Q: A tryptophan set in a strand is the most distinctive residue of this site on a DUF6881 domain-containing protein from Enterobacterales. Here are the sequences.

Target: MKYIKVHWDHLFDDEPTELYSEIDDSRYEVRKVEVFSTGELIFSDQSTPKDISTLGELPIPSLNEINKDSQFKAIYIDADEFENVWIKAIKK

Starting antibody Fv: VH: QVQLVQSGAEVKKPGASVKVSCKAFGYNITMDLMHWVRQAPGQGLEWVGWIYPILGETNYAQKFQGRVTMTRDTSISTAYMELSRLRSDDTAVYYCARQSFTKLRLDIWGQGTMVTVSS VL: DIQMTQSPSSVSASVGDRVTIACRASESVYSYFNWYQQRPGKAPQLLIYAASILHSGVPSRFSGSGSGTDFTLTINSLQPEDFATYYCQQLFDGRSTFGGGTKLEIK

Predicted structure:
């Protein structure tokens, strides 16, 4: 598994500002947390119903390709950083 | 301000090809899907397909498979739709519309490009 | 492809009326379903996505409901600017289809 954090600099009022993804060897998302400017966290995993899941249906591009767009800043993170955000998201 | 600006109207003869461009301003079209939707005069909306600009992947409606080609140039934030072997019933306004990579909706539309096919 | 059947094809109504427009999918699209408004000579504009979520800036007199195969757009207290054509759309299977449209005309 690999873990990705994407910071998204934008002016939309209904899009996340940070995205955390756990991706498999084929680069498909298996867990995801979306972080909004309000502090709201939305999470999805493979058990999340498809009509409310935020998991992408396409493989995640290379970080070099994502980072060519100046609105994004994408880095690999370790599993512990992802897991800390995940635990925060699943708590109510 | 985020907007999509399309190329100008085209007049073509049957059998020709047309290539319509769609340029994004205020953002880059790398991670979003770019959809193409057409509307014949007095008719409803008809989905043509989409392109995923960052990877170049495409998905076309079955009706257009083999006649449509969608491409992009992310360096100038522009998507393209080319339709070949034109027929008179391809006369329509062709729209580009973006789908954010986070939500399944077409929230930004181009102004449309009229393509007229007449013999 | 998933067929989207929209009804009625047209409706005449007066300012202040309540109007309901229906759309039916040939198989379940869950809530991967949107509504658009198109004024004459203009590009379509998003009204509602995920079956029931109002797009930013859309007046609260618009509402959407349904899931699966049966969907409804309701316009409460019609305004002069609401006289337009309305389209439903599904985006469930990595492809998309639109309904045939409903033209809303002033009585």
């Amino acid at each position: 598994m690999k873990y990705i954090k994407v910071h998204w600099d934008h002016l939309f009022d209904d899009e996340p500002t940070e995205l955390y993804s756990e991706i498999d060897d084929s680069r498909y998302e298996v867990r995801k947390v979306e972080v909004f400017s309000t502090g709201e966290l939305i999470f999805s995993d493979q058990s999340t119903p498809k009509d409310i899941s935020t998991l992408g249906e396409l493989p995640i591009p290379s970080l070099n390709e994502i980072n060519k767009d100046s609105q994004f800043k994408a880095i690999y993170i370790d599993a512990d950083e992802f897991e800390n955000v995940w635990i925060k998201a699943i708590k109510k | 301000q985020v907007q999509l600006v399309q190329s100008g109207a085209e007049v073509k003869k049957p059998g020709a090809s047309v290539k319509v461009s769609c340029k994004a301003f205020g953002y880059n079209i790398t991670m979003d899907l770019m959809h193409w939707v057409r509307q014949a005069p007095g008719q409803g909306l008809e989905w043509v397909g989409w392109i995923y600009p960052i990877l170049g992947e495409t998905n076309y409606a079955q009706k257009f498979q083999g006649r449509v080609t969608m491409t992009r140039d992310t360096s100038i934030s522009t998507a393209y739709m080319e339709l070949s072997r034109l027929r008179s019933d391809d006369t329509a306004v062709y729209y580009c519309a973006r789908q954010s990579f986070t939500k399944l909706r077409l929230d930004i539309w181009g102004q449309g490009t009229m393509v007229t096919v007449s013999s | 492809d998933i067929q989207m059947t929209q009804s009625p094809s047209s409706v005449s109504a007066s300012v202040g009326d309540r109007v309901t427009i229906a759309c039916r999918a040939s198989e379940s699209v869950y809530s991967y379903f949107n509504w658009y408004q198109q004024r004459p000579g203009k590009a379509p504009q998003l009204l509602i996505y995920a079956a029931s979520i109002l797009h930013s800036g859309v007046p609260s007199r618009f509402s959407g409901s349904g899931s699966g195969t049966d969907f409804t757009l309701t316009i409460n207290s019609l305004q002069p600017e609401d006289f337009a054509t309305y389209y439903c759309q599904q985006l469930f299977d990595g492809r998309s289809t639109f309904g045939g449209g409903t033209k809303l005309e002033i009585k």

How should I read the variants?

A: Every structure and binding effect here is inferred by computation, and none is measured. Each variant is compared with the parent sequence, meaning the best design so far. Numbering runs sequentially along each chain, without an antibody scheme.

Q: What does heavy-chain T30S, in CDR-H1, do?

A: It is predicted to bind better. The model cannot place the starting antibody reliably, whereas S30 rests against target D69 and hydrogen-bonds to it. Serine keeps threonine's hydroxyl without its methyl, which may ease the fit. This becomes the parent sequence.

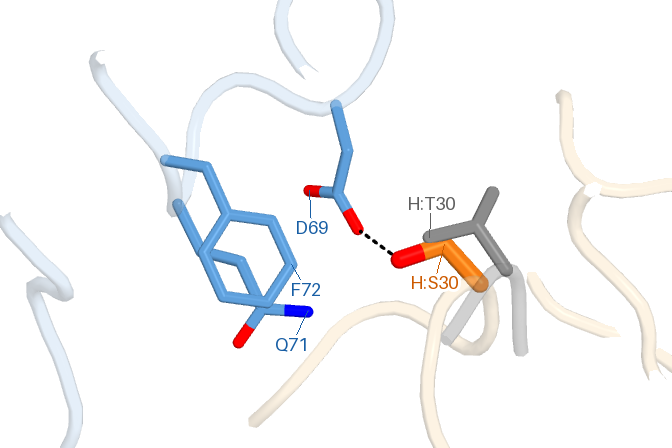
Heavy-chain T30S, with the old side chain gray, the new one orange, and target D69, Q71 and F72 blue. In every panel, a dashed line is a polar contact in that particular model; the text counts only contacts that most of the models share.

Q: And heavy-chain K103R, in CDR-H3?

A: The calculation favors it, so it is kept. Lysine forms a salt bridge with target E15 and a hydrogen bond to the target D14 backbone. Arginine pairs with target E34 instead, perhaps because its longer side chain reaches that strand more easily.

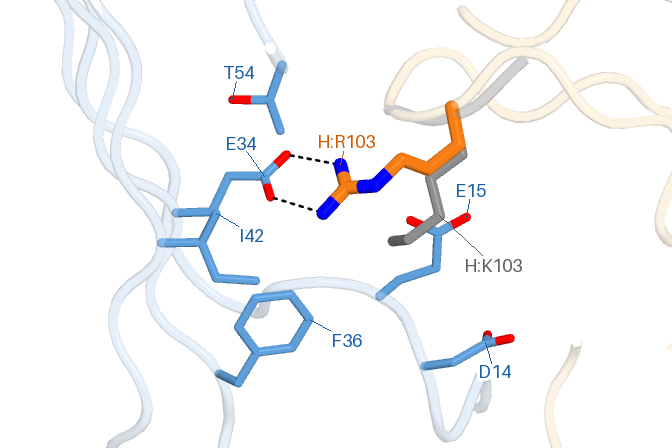
Heavy-chain K103R with target D14, E15 and E34.

Q: What about heavy-chain S30R?

A: That variant is less likely to bind, by the model. Arginine gives up target D69 for a salt bridge and backbone hydrogen bond to E65, plus contact with K68. Nearby, heavy-chain N28 loses its backbone hydrogen bond to target Q71, and heavy-chain M31 shifts from target P61 to I66. The new charge pair apparently does not repay those changes, and serine stays.

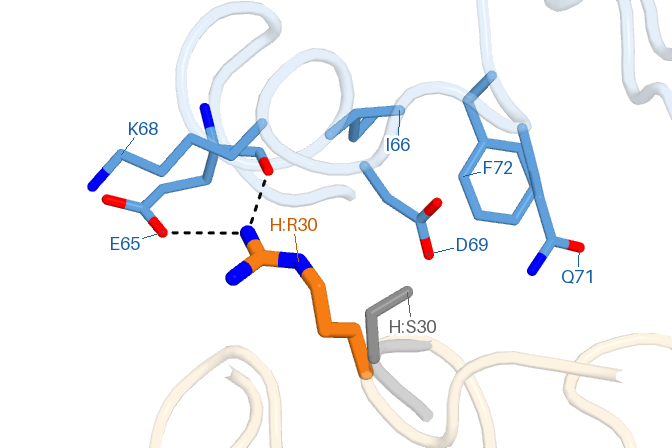
Heavy-chain S30R with target E65, K68 and D69.

Q: And heavy-chain S30K?

A: It is predicted to bind far worse and is dropped. Lysine still touches target D69 but lacks serine's hydrogen bond, and heavy-chain I54 loses contact with target I66. Despite the acidic surroundings, a small hydroxyl seems to suit this position better than a long, positive side chain.

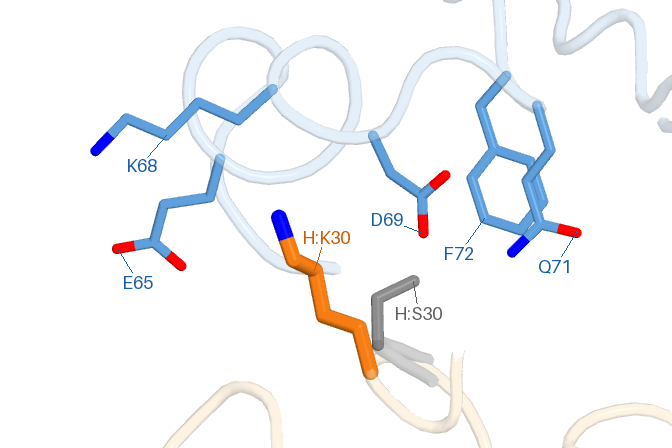
Heavy-chain S30K with target E65, K68 and D69.

Q: How does light-chain G94L, in CDR-L3, fare?

A: The swap is predicted to be advantageous and joins the parent sequence. Glycine has no lasting contact, while leucine lies against target E57 and L58, plausibly covering nonpolar surface that was left unused.

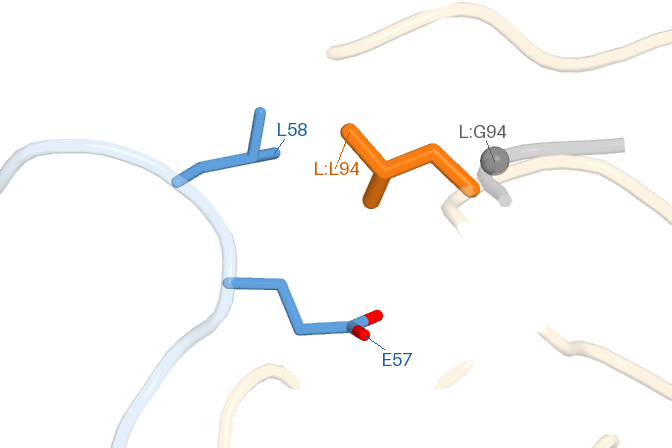
Light-chain G94L with target E57 and L58.

Q: What about light-chain Y30F, in CDR-L1?

A: It is predicted to be tolerated, with no clear gain. Either ring leans on target K50, suggesting that the hydroxyl adds little. Tyrosine stays.

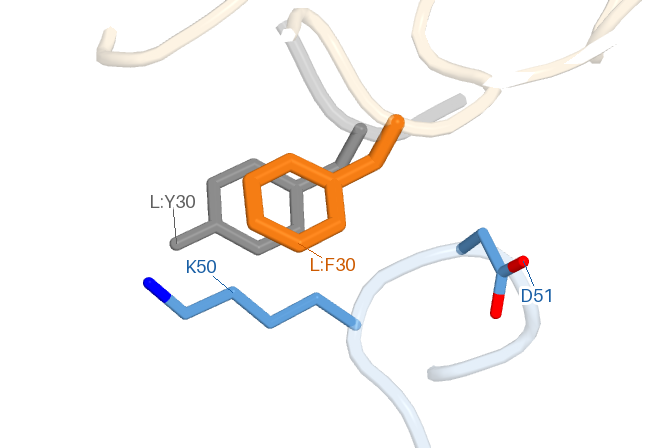
Light-chain Y30F with target K50 and D51.

Q: And heavy-chain F101I, in CDR-H3?

A: This is disfavored by the calculation. Phenylalanine nestles against the target's tryptophan, W8, along with L19 and F72, and isoleucine loses L19. The larger, flat ring probably fills this hydrophobic patch better, and it is retained.

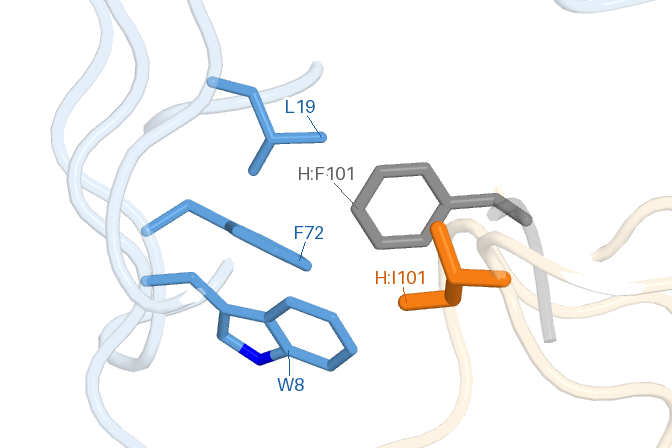
Heavy-chain F101I with target W8, L19 and F72.

Q: What happens with heavy-chain R103L/light-chain Y32W?

A: The pair is predicted to be severely damaging and is set aside. In the parent sequence, R103 pairs with target E34 and Y32, in CDR-L1, touches target K50. The variant has no dependable placement. Lost charge or added bulk could be responsible, but the two cannot be separated.

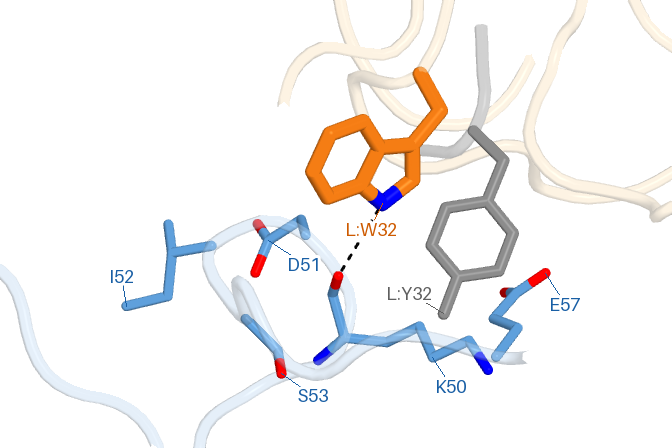
Light-chain Y32W with target K50, D51 and E57.

Q: And heavy-chain S100I/I108P with light-chain S31Y?

A: By the model, this variant is far less likely to bind, so the parent sequence stands. Before the swaps, CDR-H3 residue S100 hydrogen-bonds to target E15, I108 meets target F12, and light-chain S31 meets target D51. Afterwards the complex is too uncertain to read. A lost hydroxyl, a proline-constrained backbone or a bulky tyrosine might each contribute.

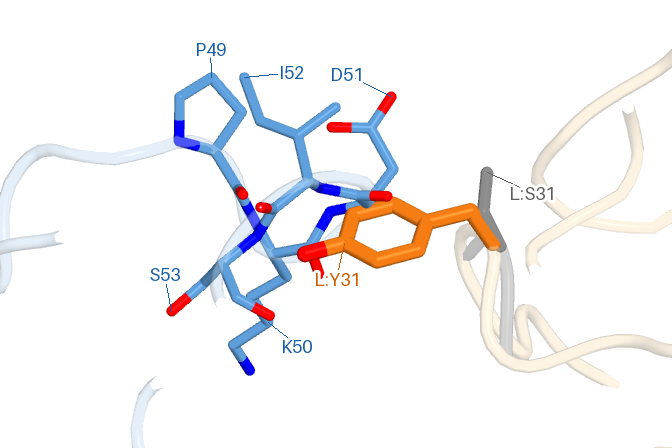
Light-chain S31Y, superimposed on the parent sequence's pose, with target K50, D51 and I52.

Q: What about heavy-chain P53A/light-chain D93R?

A: Together they are predicted to bind better, and both carry forward. The contacts do not explain why. Neither proline nor alanine at this CDR-H2 position holds the target steadily, light-chain R93 loses aspartate's glancing contact with target E57, and heavy-chain N28 loses a hydrogen bond to target D69.

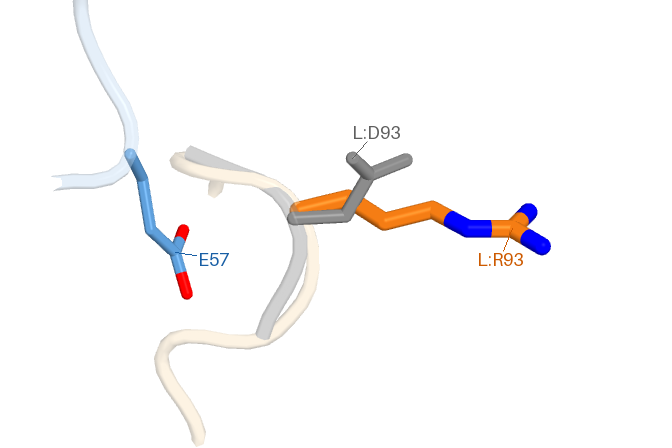
Light-chain D93R with target E57.

Q: How does heavy-chain N28S, in CDR-H1, compare?

A: Predicted binding is essentially unchanged. Serine trades asparagine's packing against target D69 and Q71 for a hydrogen bond to D69, while the backbone hydrogen bond to Q71 persists. Asparagine remains.

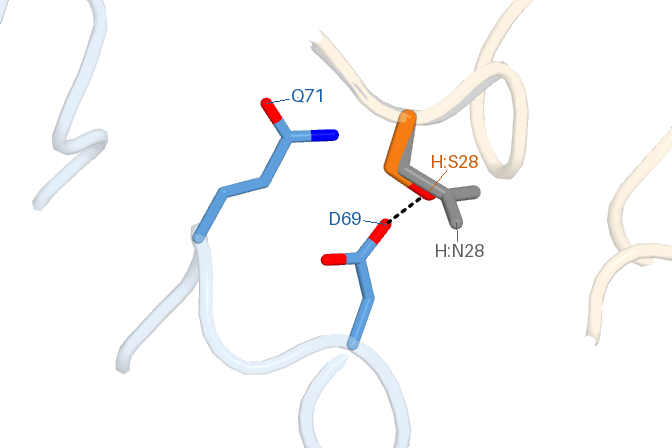
Heavy-chain N28S with target D69 and Q71.

Q: And the reversal, light-chain R93D?

A: The calculation favors neither version, so arginine stays in the parent sequence. Aspartate only brushes target E57, and arginine has no steady partner. This suggests that heavy-chain P53A supplies the earlier pair's gain, possibly through loop flexibility.

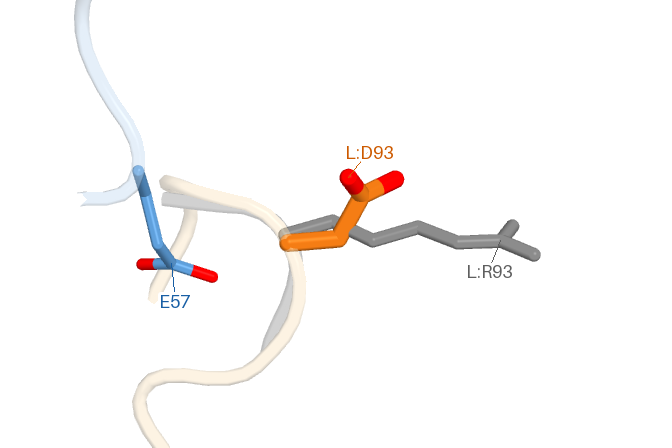
Light-chain R93D with target E57.

Q: What about heavy-chain Y52R with light-chain Y32L/R93D?

A: This combination is more likely to bind, by the model, and becomes the parent sequence. In CDR-H2, R52 keeps tyrosine's contact with target L58, adds P61 and hydrogen-bonds to the P59 backbone, as suits a long side chain with a polar tip. Heavy-chain L55 also gains contact with target E65. Light-chain L32 touches target K50 as tyrosine does, and D93 grazes target E57. The contacts make Y52R a plausible contributor, but no variant isolates it.

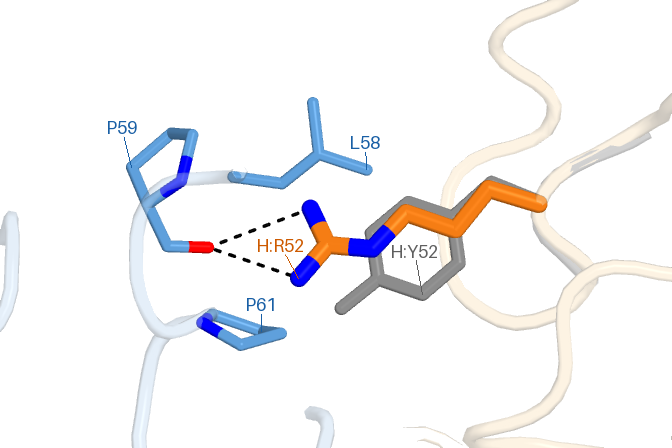
Heavy-chain Y52R with target L58, P59 and P61.

Q: And heavy-chain S30K/M31Y/R52N?

A: It is strongly disfavored by the calculation and is not kept. No reliable arrangement emerges. The swaps alter three sets of contacts: S30 with target D69, M31 with target P61 and F72, and R52 with target L58, P59 and P61. S30K is already very costly alone, so the roles of the other two are unclear.

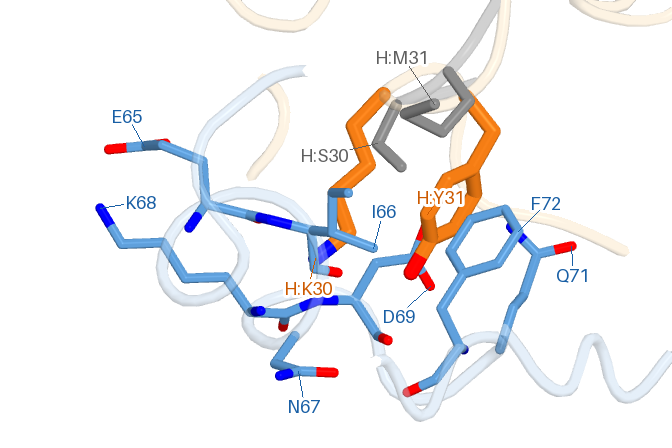
Heavy-chain S30K/M31Y, superimposed on the parent sequence's pose, with target E65, I66, D69 and F72.

Q: What does heavy-chain T102S, in CDR-H3, do?

A: It is predicted to bind worse. Serine keeps the hydrogen bond to target E15 and the contact with P16, but no longer packs against E15. Here threonine's methyl seems to fill useful space, and threonine stays.

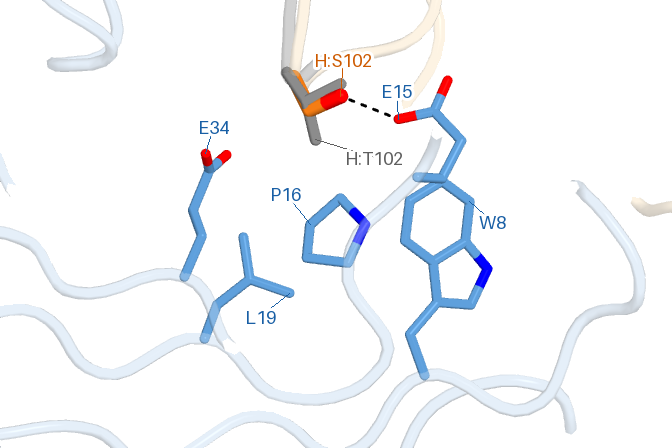
Heavy-chain T102S with target E15 and P16.

Q: Which design ranks highest overall?

A: The one carrying heavy-chain T30S/Y52R/P53A/K103R and light-chain Y32L/G94L. It is predicted to bind far better than the start, with a confidently modelled interface.

Its sequence: VH: QVQLVQSGAEVKKPGASVKVSCKAFGYNISMDLMHWVRQAPGQGLEWVGWIRAILGETNYAQKFQGRVTMTRDTSISTAYMELSRLRSDDTAVYYCARQSFTRLRLDIWGQGTMVTVSS VL: DIQMTQSPSSVSASVGDRVTIACRASESVYSLFNWYQQRPGKAPQLLIYAASILHSGVPSRFSGSGSGTDFTLTINSLQPEDFATYYCQQLFDLRSTFGGGTKLEIK

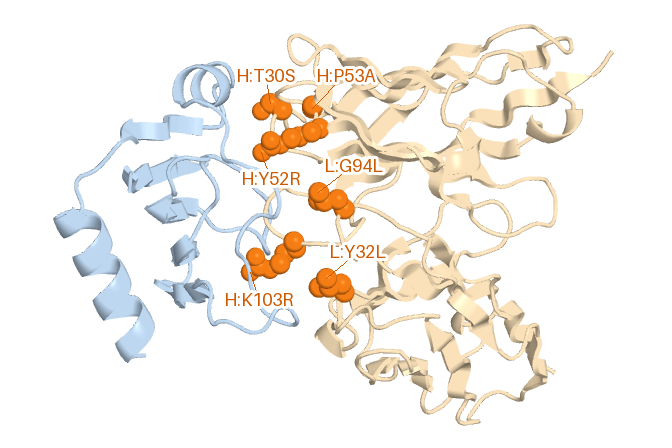
The final complex, with the target pale blue, the binder pale orange and side chains that differ from the start as orange spheres.

Q: What does this target want from a binder?

A: The predictions favor a heavy-chain CDR-H3 that combines an aromatic ring with polar partners for the target's acids. F101 covers target W8, L19 and F72, while the hydroxyls of S100 and T102 bond to target E15. R103 pairs with target E34. Heavy-chain R98 and R105 add salt bridges to the target's D14 and E15 loop, and heavy-chain V2, Y27, R98 and I108 surround target F12, though none of these is varied alone.

Around that core, the favored design has a small serine at heavy-chain 30 for target D69, and leucine at light-chain 94 for target E57 and L58. Heavy-chain M31, R52 and I54 gather around target P61, with less direct evidence for each. Light-chain 30 and 93 and heavy-chain 28 tolerate the alternatives tried.

The predictions argue against long, positive side chains at heavy-chain 30, even beside acidic residues, and against trimming heavy-chain F101 or T102. They also disfavor the combinations that remove a salt bridge or hydrogen bond while adding a bulkier ring at the interface.